Side-chain edits in a minibinder designed against (R)-mandelonitrile lyase

The site on (R)-mandelonitrile lyase from Granulicella tundricola posed a mixed chemical problem. Its strands and loops set aromatic rings and prolines among charged side chains and backbone groups, so a binder had to cover nonpolar surface while accommodating polar neighbours.

Target sequence: MEIKRVGSQASGKGPADWFTGTVRIDPLFQAPDPALVAGASVTFEPGARTAWHTHPLGQTLIVTAGCGWAQREGGAVEEIHPGDVVWFSPGEKHWHGAAPTTAMTHLAIQERLDGKAVDWMEHVTDEQYRR

Starting 78-residue binder: SDFDDLNAQLATSKNLKKVLKKLKKYAKKNKKKMSKKFRKLAKKLIKKAEGMDPDDYDDYHDLLMQILWVGNAGAIFA

The predicted pose of the binder on its target:
Amino acid sequence: MEIKRVGSQASGKGPADWFTGTVRIDPLFQAPDPALVAGASVTFEPGARTAWHTHPLGQTLIVTAGCGWAQREGGAVEEIHPGDVVWFSPGEKHWHGAAPTTAMTHLAIQERLDGKAVDWMEHVTDEQYRR
Amino acid sequence: SDFDDLNAQLATSKNLKKVLKKLKKYAKKNKKKMSKKFRKLAKKLIKKAEGMDPDDYDDYHDLLMQILWVGNAGAIFA
């Protein structure tokens, strides 16, 4: 049994190569081998969002605060709220972030496959984000 | 693990220049586990950190965290 205490892990800012706006990332856990799962708490300032991306084994989001927006390629932008659980399937191109007027925090949980957990693609333009 | 040790040092260390040296070694050790995109980004971030004033603590610290995450095979959680 391992307990990771609050405050024992450093907070960081998401790199601009993969995020628009200000995104704060608080690592939670990275399971030791042979497990492949990892998780973080991610806070988006209003209007901030990920680039388009995929996860080889999918991704789970659990919204904990604020008001979020998420979209899969070819789908509508969906609004998500605290308590919502979002599942993105393996290979499903998607993005997520905060709504324009409020911050949003979610947990993000995904697994590595052959050492890879994510494939980052293009930034979400203002036109794509707003409608 | 090396990741957990570096993460703890970034949470508590006041000598971030020494941590940068360790992060450069960490990224080199993990080079085979990183994609070409992550290797290019790691090089870019390390070069940026080497040119930055460590007394800009919040920005410098955030940059070192990015290097750790990219060096850990791009385990950046979103």
């Amino acid at each position: 049994m391992e307990i990771k205490r609050v405050g024992s892990q450093a907070s960081g800012k998401g790199p601009a190569d993969w995020f628009t706006g200000t995104v704060r990332i608080d690592p939670l856990f990275q399971a030791p081998d042979p497990a492949l799962v990892a998780g973080a708490s991610v806070t988006f300032e209003p209007g901030a969002r990920t680039a388009w991306h995929t996860h080889p084994l999918g991704q789970t989001l659990i919204v904990t605060a604020g008001c979020g927006w998420a979209q899969r390629e070819g789908g509508a932008v969906e609004e998500i709220h605290p308590g919502d659980v979002v599942w993105f399937s393996p290979g499903e191109k998607h993005w997520h972030g905060a709504a324009p007027t409020t911050a949003m925090t979610h947990l993000a949980i995904q697994e590595r496959l052959d050492g890879k957990a994510v494939d980052w693609m293009e930034h979400v333009t203002d036109e794509q984000y707003r409608r | 693990s090396d990741f957990d040790d570096l993460n703890a040092q970034l949470a508590t260390s006041k000598n971030l220049k020494k941590v940068l040296k360790k992060l450069k070694k960490y990224a080199k050790k993990n080079k085979k586990k990183m994609s070409k995109k992550f290797r290019k980004l790691a090089k870019k971030l390390i070069k940026k950190a080497e040119g930055m004033d460590p007394d800009d603590y919040d920005d410098y610290h955030d940059l070192l965290m990015q290097i750790l995450w990219v060096g850990n095979a791009g385990a950046i959680f979103a």

All structures and changes in binding came from computational prediction, and none was measured in the laboratory. The starting binder met the target mainly through helices 1, 3 and 4 and its C-terminal loop. Each design was made from, and compared with, the best sequence so far, called the parent sequence. Below, residues belong to the binder unless assigned to the target.

Design 1. It seemed that p.Asp62Tyr and p.Asn72Leu, placed in the starting sequence, were highly unfavorable to predicted binding. On helix 4, Asp62 had formed a salt bridge with target Arg24, and Asn72 a hydrogen bond with target Gln30. The edited binder could not be placed reliably. Removing two polar pairings was a plausible cause, although their shares could not be separated.

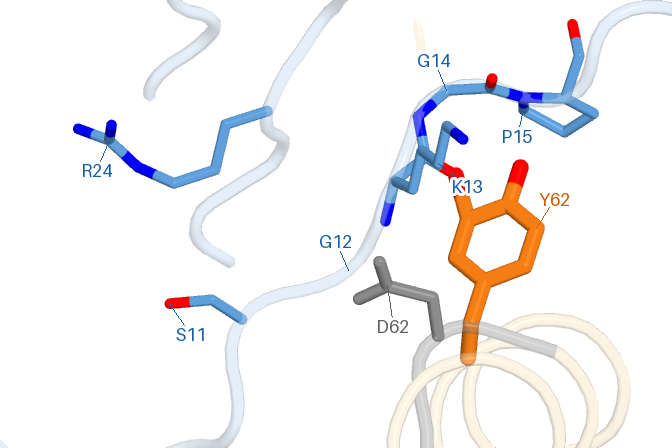
The p.Asp62Tyr edit near target Lys13 and Arg24, with the old side chain gray, the new one orange and target residues blue. In every panel, a dashed line is a polar contact in that particular model; the description keeps to bonds found in a majority of the models.

Design 2. On the matter of p.His61Trp and p.Ala73Leu, predicted binding suffered greatly. His61 on helix 4 had only grazed target Ala10 and Ser11, as Ala73 in the terminal loop had grazed target Gly115. Both replacements added bulk, but no dependable model of the complex emerged to explain the loss.

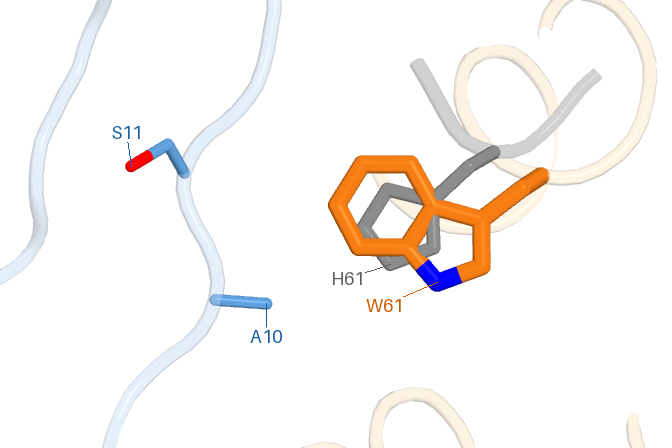
The p.His61Trp edit beside target Ala10 and Ser11.

Design 3. For the p.Lys33Ile and p.Phe77Met variant, the computed verdict was an improved binder. Ile33 on helix 2 rested against target Gly115, which lysine had scarcely reached. In the terminal loop, Phe77 had lain on target Ala38, Gly39 and Ala40, whereas Met77 met target Pro15 and Trp18. Ile76 left that patch for target Pro27, and the Ala75 backbone gained a hydrogen bond to target Gln110. Flexible methionine may have let the loop settle better, though neither edit was tested alone. This design became the parent sequence.

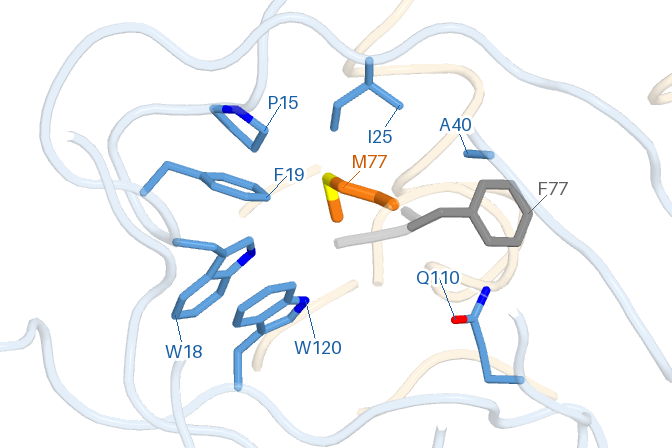
The p.Phe77Met edit among target Pro15, Trp18, Phe19 and Ala40.

Design 4. Bearing p.Phe38Met and p.Ala78Gly, the binder was predicted to bind with about unchanged strength. Residue 38 on helix 3 shifted from target Trp120 to Trp18. The backbone of residue 78, already hydrogen-bonded to target Gln59, added bonds to target His53 and His96. Lys37, however, lost its links to target Asp119 and Trp120, perhaps cancelling the gain. The parent sequence was retained.

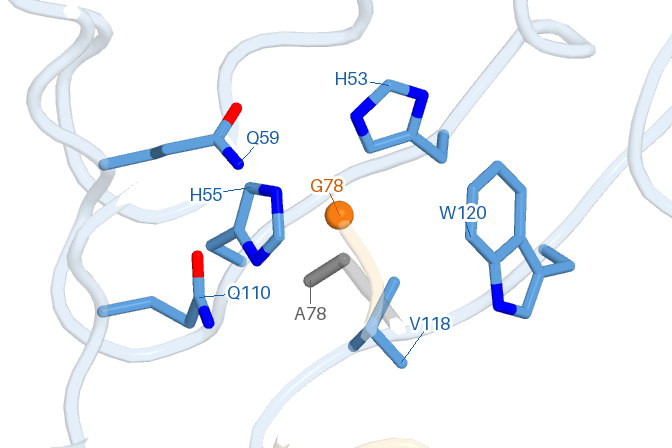
The p.Ala78Gly edit near target His53, Gln59 and Trp120.

Design 5. Once the binder acquired p.Ser35Thr and p.Trp69Met, the modelled complex was far less stable. Loop residue Ser35 had brushed target Lys116, while threonine made no lasting contact. On helix 4, Met69 kept tryptophan's contacts with target Gly12 and Ile25 but ceded target Pro27 to Phe3 and Met65. The salt bridges from Lys37 and Lys44 to target Asp119 and Asp17 also disappeared, which may have contributed. Neither edit could be blamed individually.

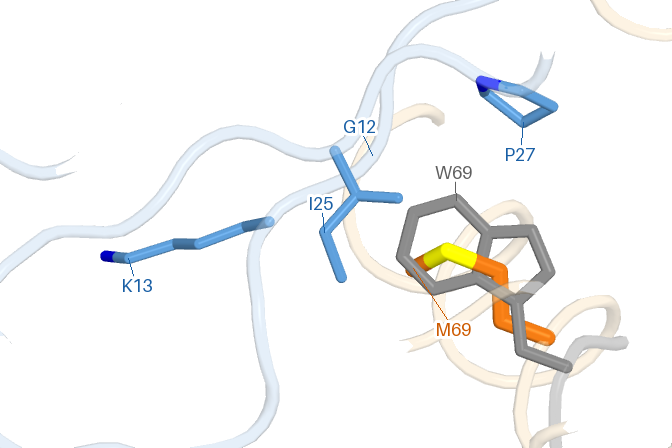
The p.Trp69Met edit beside target Gly12, Ile25 and Pro27.

Design 6. In the parent sequence, p.Lys37His and p.Leu41Lys appeared strongly unfavorable to predicted binding. Both lay on helix 3. His37 leaned on target Trp18, giving up lysine's salt bridge to target Asp119 and hydrogen bond to the target Trp120 backbone. Lys41 lost leucine's contact with target Trp18 and paired with target Asp17, which Lys44 released. The new salt bridge thus seemed merely to replace an old one, at the cost of nonpolar packing.

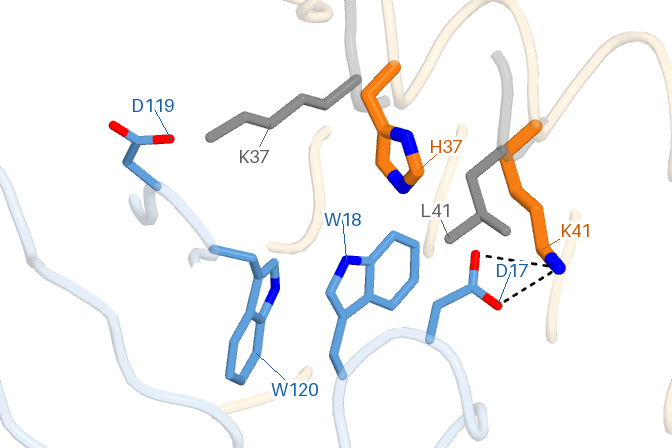
The p.Leu41Lys and p.Lys37His edits with target Asp17, Trp18, Asp119 and Trp120.

Design 7. As for p.Ala75Phe and p.Ile76Leu, computed binding was essentially unaffected. Phe75 kept the backbone bond to target Gln110 and spread beyond target Arg112 onto residues including target Gln30, Leu36 and Ala117. Leu76 stayed on target Pro27 and also reached target Ala38 and Gly39. Ala78 lost its bond to target Gln59, possibly offsetting the terminal loop's wider coverage. Neither edit was kept.

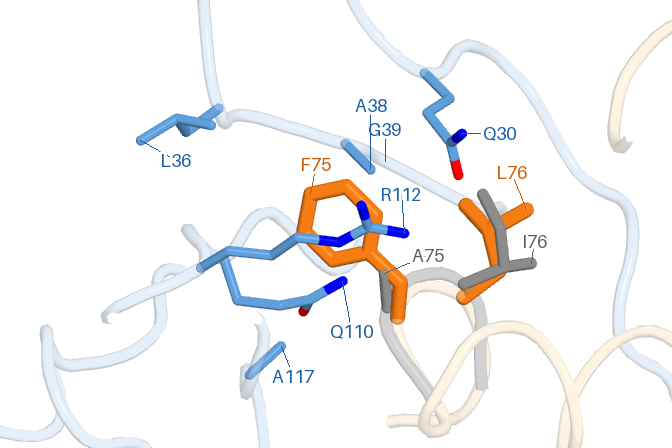
The p.Ala75Phe and p.Ile76Leu edits among target Gln30, Leu36, Ala38 and Arg112.

Design 8. The p.Ala73Trp and p.Ile76Gln variant was judged by prediction to be an impaired binder. Trp73 lay along target Arg112, Gly115, Lys116 and Ala117, a loop that alanine had only skimmed. Gln76 remained on target Pro27 and hydrogen-bonded to the target Phe29 backbone. Meanwhile, Ala75 lost target Arg112 and Lys37 lost its salt bridge, suggesting that the new contacts came at the expense of existing ones.

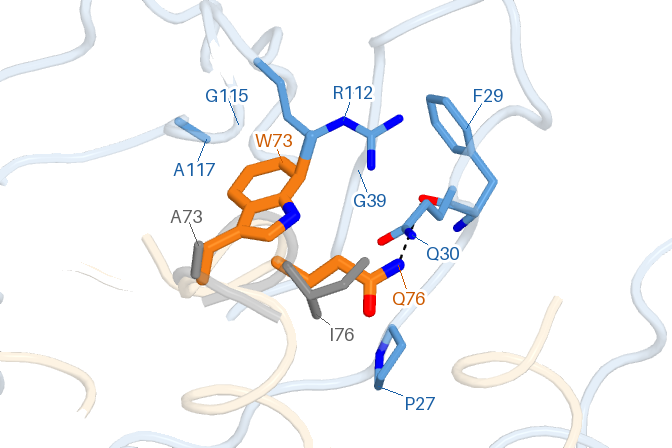
The p.Ile76Gln and p.Ala73Trp edits near target Pro27, Phe29, Arg112 and Gly115.

Design 9. Carrying p.Ile33Lys and p.Ala73Gly, the binder was expected to hold the target about as strongly as before. The restored Lys33 sat only loosely against target Gly115, while Gly73 formed a main-chain hydrogen bond with target Ala117. On helix 1, Asp4 lost its salt bridge to target Lys4, and Ala11 left target Gln9 and Ala10. Gains and losses may have balanced, and the parent sequence stood.

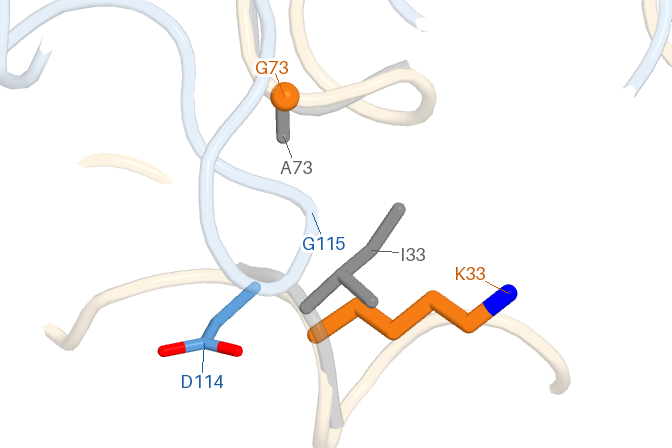
The p.Ala73Gly and p.Ile33Lys edits with target Asp114 and Gly115.

Design 10. When the binder took on p.Ala11Leu and p.Gly74Phe, the complex was predicted to be much less stable. Ala11 had nestled against target Gln9 and Ala10, and Gly74 in the terminal loop had lightly met target Ala117 and Val118. One or both positions may have lacked room, but the binder's placement was too uncertain to confirm this.

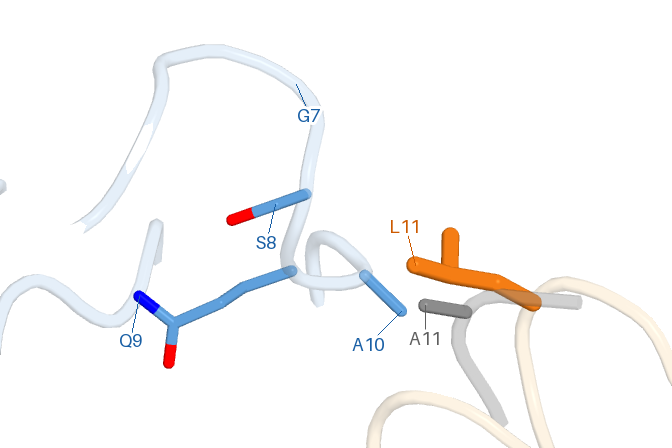
The p.Ala11Leu edit beside target Gln9 and Ala10.

Design 11. It seemed that p.Ile33Lys and p.Trp69Phe together were inconsequential for predicted binding. Lys33 maintained contact with target Gly115, and Phe69 covered target Gly12, Ile25 and Pro27 as tryptophan had, suggesting that a smaller ring sufficed. The salt bridge between Asp62 and target Arg24 vanished without a net penalty. The edits were not carried forward.

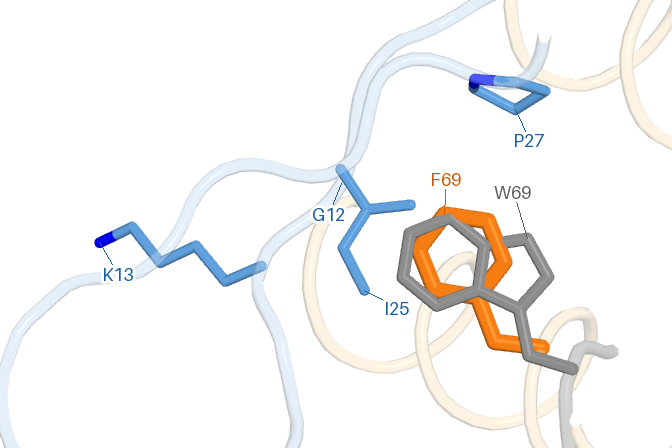
The p.Trp69Phe edit against target Gly12, Ile25 and Pro27.

Design 12. In the case of p.Ala73Gly and p.Ile76Val, predicted binding improved slightly. Gly73 again made its main-chain bond with target Ala117, the shorter Val76 preserved contact with target Pro27, and the Lys32 backbone gained a hydrogen bond to target Lys116. Smaller residues may have eased the fit of the terminal loop. Both edits entered the parent sequence.

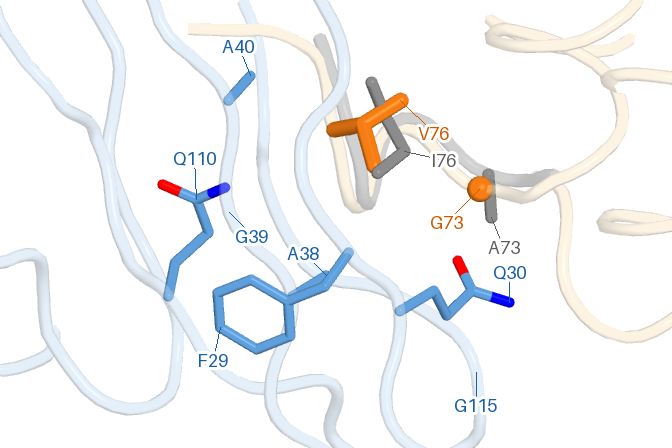
The p.Ile76Val and p.Ala73Gly edits near target Phe29, Gln30, Ala38 and Gly115.

Design 13. For the p.Tyr26Phe and p.Trp69Met variant, the predicted verdict was an equivalent binder. Residue 26 on helix 2 had no persistent target contact in either form. Met69 touched target Gly12 and Ile25, with Phe3 and Met65 again covering target Pro27. This tolerance suggested that the loss in design 5 involved Thr35 or the sequence context. The parent sequence was unchanged.

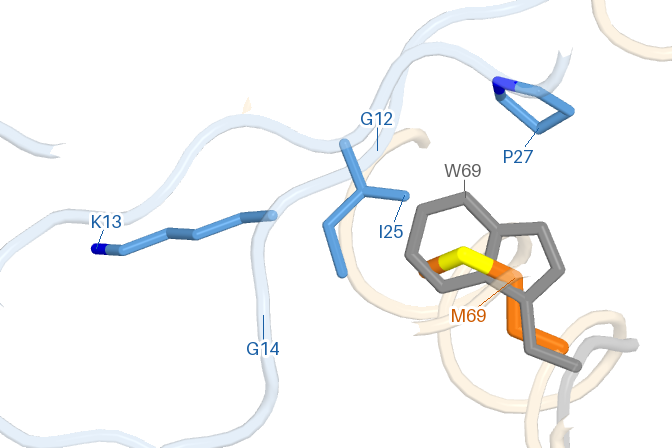
The p.Trp69Met edit with target Gly12, Gly14, Ile25 and Pro27.

Design 14. Bearing p.Phe38Met and p.Trp69Met, the binder was predicted to bind slightly more strongly. Phe38 had contacted target Trp18 and Trp120, whereas Met38 contacted target Trp18 and Val118. Met69 repeated the arrangement seen in design 13, and the Gly73 bond to target Ala117 lapsed. Neither methionine had brought a gain in earlier pairings, so the benefit of these adaptable nonpolar chains may have depended on context. This design became the parent sequence.

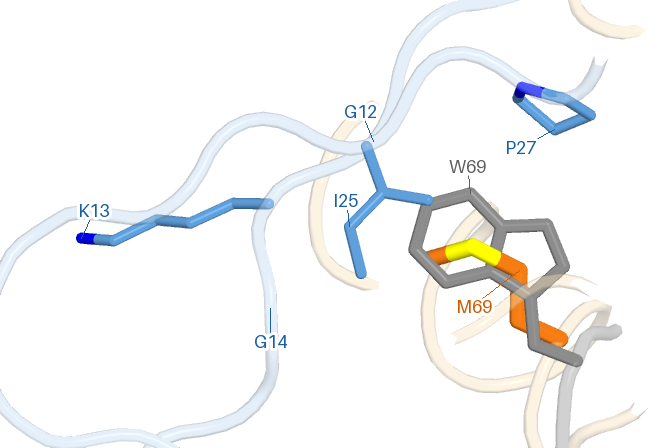
The p.Trp69Met edit near target Gly12, Lys13, Ile25 and Pro27.

Design 15. After the binder acquired p.Leu41Tyr and p.Asp62Tyr, the computed complex was far less stable. Tyr41 touched target Pro15, Asp17 and Trp18, just as leucine had. Tyr62 lay along target Ser11, Gly12 and Lys13 but had no charge to pair with target Arg24, and Met65 withdrew from target Ala10 and Ser11. As in design 1, replacing a small acid beside basic target residues was a plausible but unproven cause.

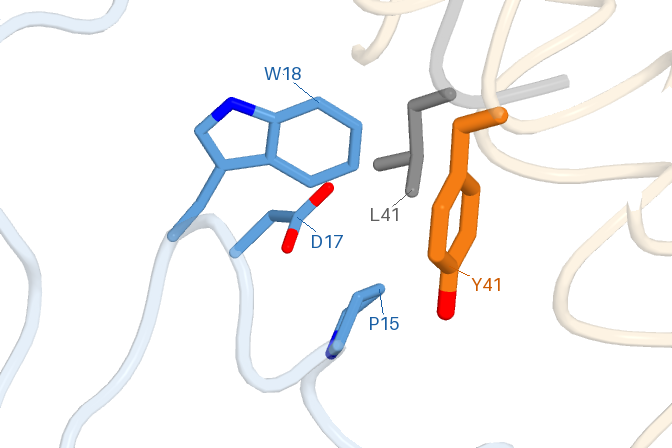
The p.Leu41Tyr edit beside target Pro15, Asp17 and Trp18.

Design 16. With regard to p.Gly73Met and p.Ala78Thr, modelled binding suffered. Met73 made only glancing contact with target Gly115 and Val118. Thr78 retained alanine's interactions, reached target His55 and added hydrogen bonds to target Gln59 and Gln110. Elsewhere, Ile33 left target Gly115 and Leu41 left target Pro15, so a bulkier terminal loop may have unsettled the helices.

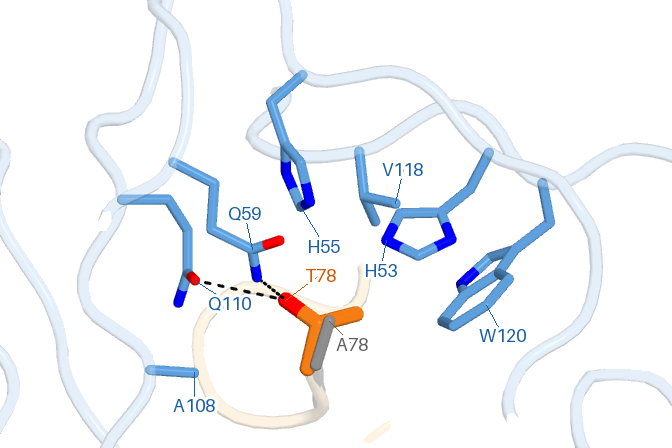
The p.Ala78Thr edit among target His55, Gln59, Gln110 and Trp120.

Design 17. The p.Asp62Gln and p.Gln66Phe variant was predicted to be a severely impaired binder. Gln62 lacked the charge that had paired with target Arg24. One helical turn away, Gln66 had rested on target Pro15 and hydrogen-bonded to the target Lys13 backbone, a bond that a phenylalanine side chain could not supply. No trustworthy arrangement was obtained, so these polar losses remained an inferred explanation.

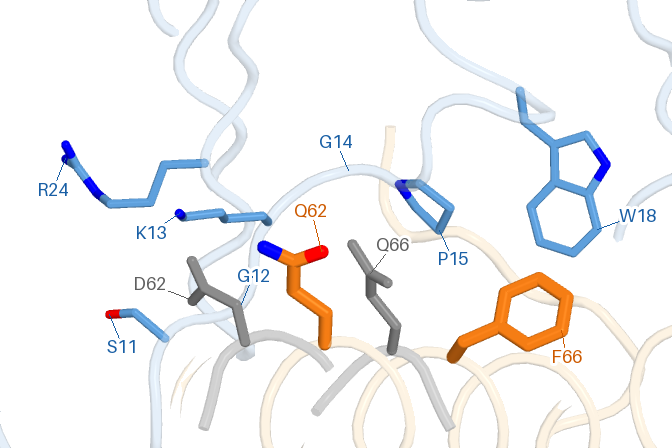
The p.Gln66Phe and p.Asp62Gln edits near target Lys13, Pro15 and Arg24.

Design 18. Carrying p.Asn7Leu and p.Gly74Tyr, the binder was expected to bind less strongly. On helix 1, Leu7 stayed with target Gln9 and Ala10 and added target Pro27. Tyr74 reached target Pro15, Trp18 and Trp120, whereas glycine had only grazed target Val118. However, Phe3 lost target Pro27, and Met69 lost target Gly12 and Ile25. The new side chains apparently displaced established packing.

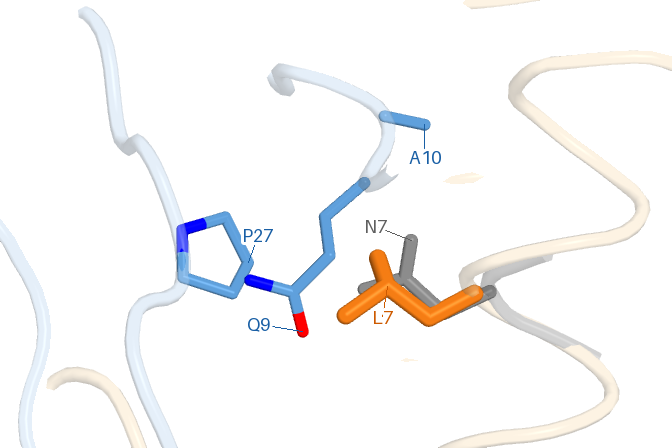
The p.Asn7Leu edit beside target Gln9, Ala10 and Pro27.

Design 19. Once the binder took on p.Met77Leu and p.Ala78Gly, the modelled complex was about as stable as before. Leu77 kept target Trp18 but not Pro15. Gly78 gave up packing against target Trp120 and hydrogen-bonded through its backbone to target His96 as well as Gln59. The exchange of packing for polar contact appeared even, and neither edit was adopted.

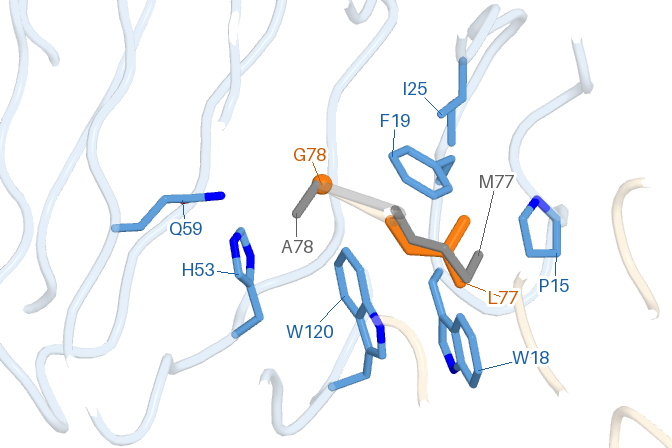
The p.Ala78Gly and p.Met77Leu edits among target Pro15, Trp18, Gln59 and Trp120.

Design 14 was the best overall, with a confidently modelled interface and far better predicted binding than the start. It carried p.Lys33Ile, p.Phe38Met, p.Trp69Met, p.Ala73Gly, p.Ile76Val and p.Phe77Met.

Final sequence: SDFDDLNAQLATSKNLKKVLKKLKKYAKKNKKIMSKKMRKLAKKLIKKAEGMDPDDYDDYHDLLMQILMVGNGGAVMA

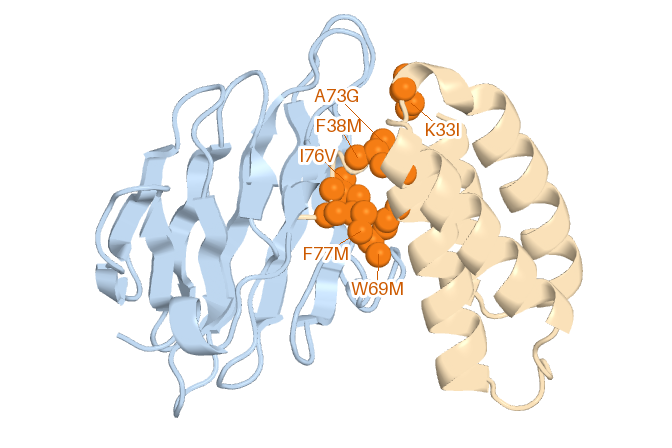
The final complex, with the target pale blue, the binder pale orange and side chains that differ from the start as orange spheres.

Overall, the predictions favored medium-sized nonpolar side chains around target Trp18, supplied by Met38, Leu41, Val70 and Met77. Phe3, Met65, Met69 and Val76 covered a second patch formed by target Gly12, Ile25 and Pro27, where position 69 also accepted aromatic rings. The favored polar residues were Asp62 facing target Arg24, Gln66 at the target Lys13 backbone, Lys37 at the target Trp120 backbone and Lys44 opposite target Asp17. Small residues were preferred at positions 11, 73, 74 and 78, with the terminal loop using its backbone to engage target Gln59 and Gln110.

Because edits came in pairs, these individual preferences remained inferences. The predictions disfavored designs that replaced Asp62, altered Lys37 and Leu41 together, or enlarged the small positions, and they did not reward added contacts that came with the loss of established packing in those enlarged designs.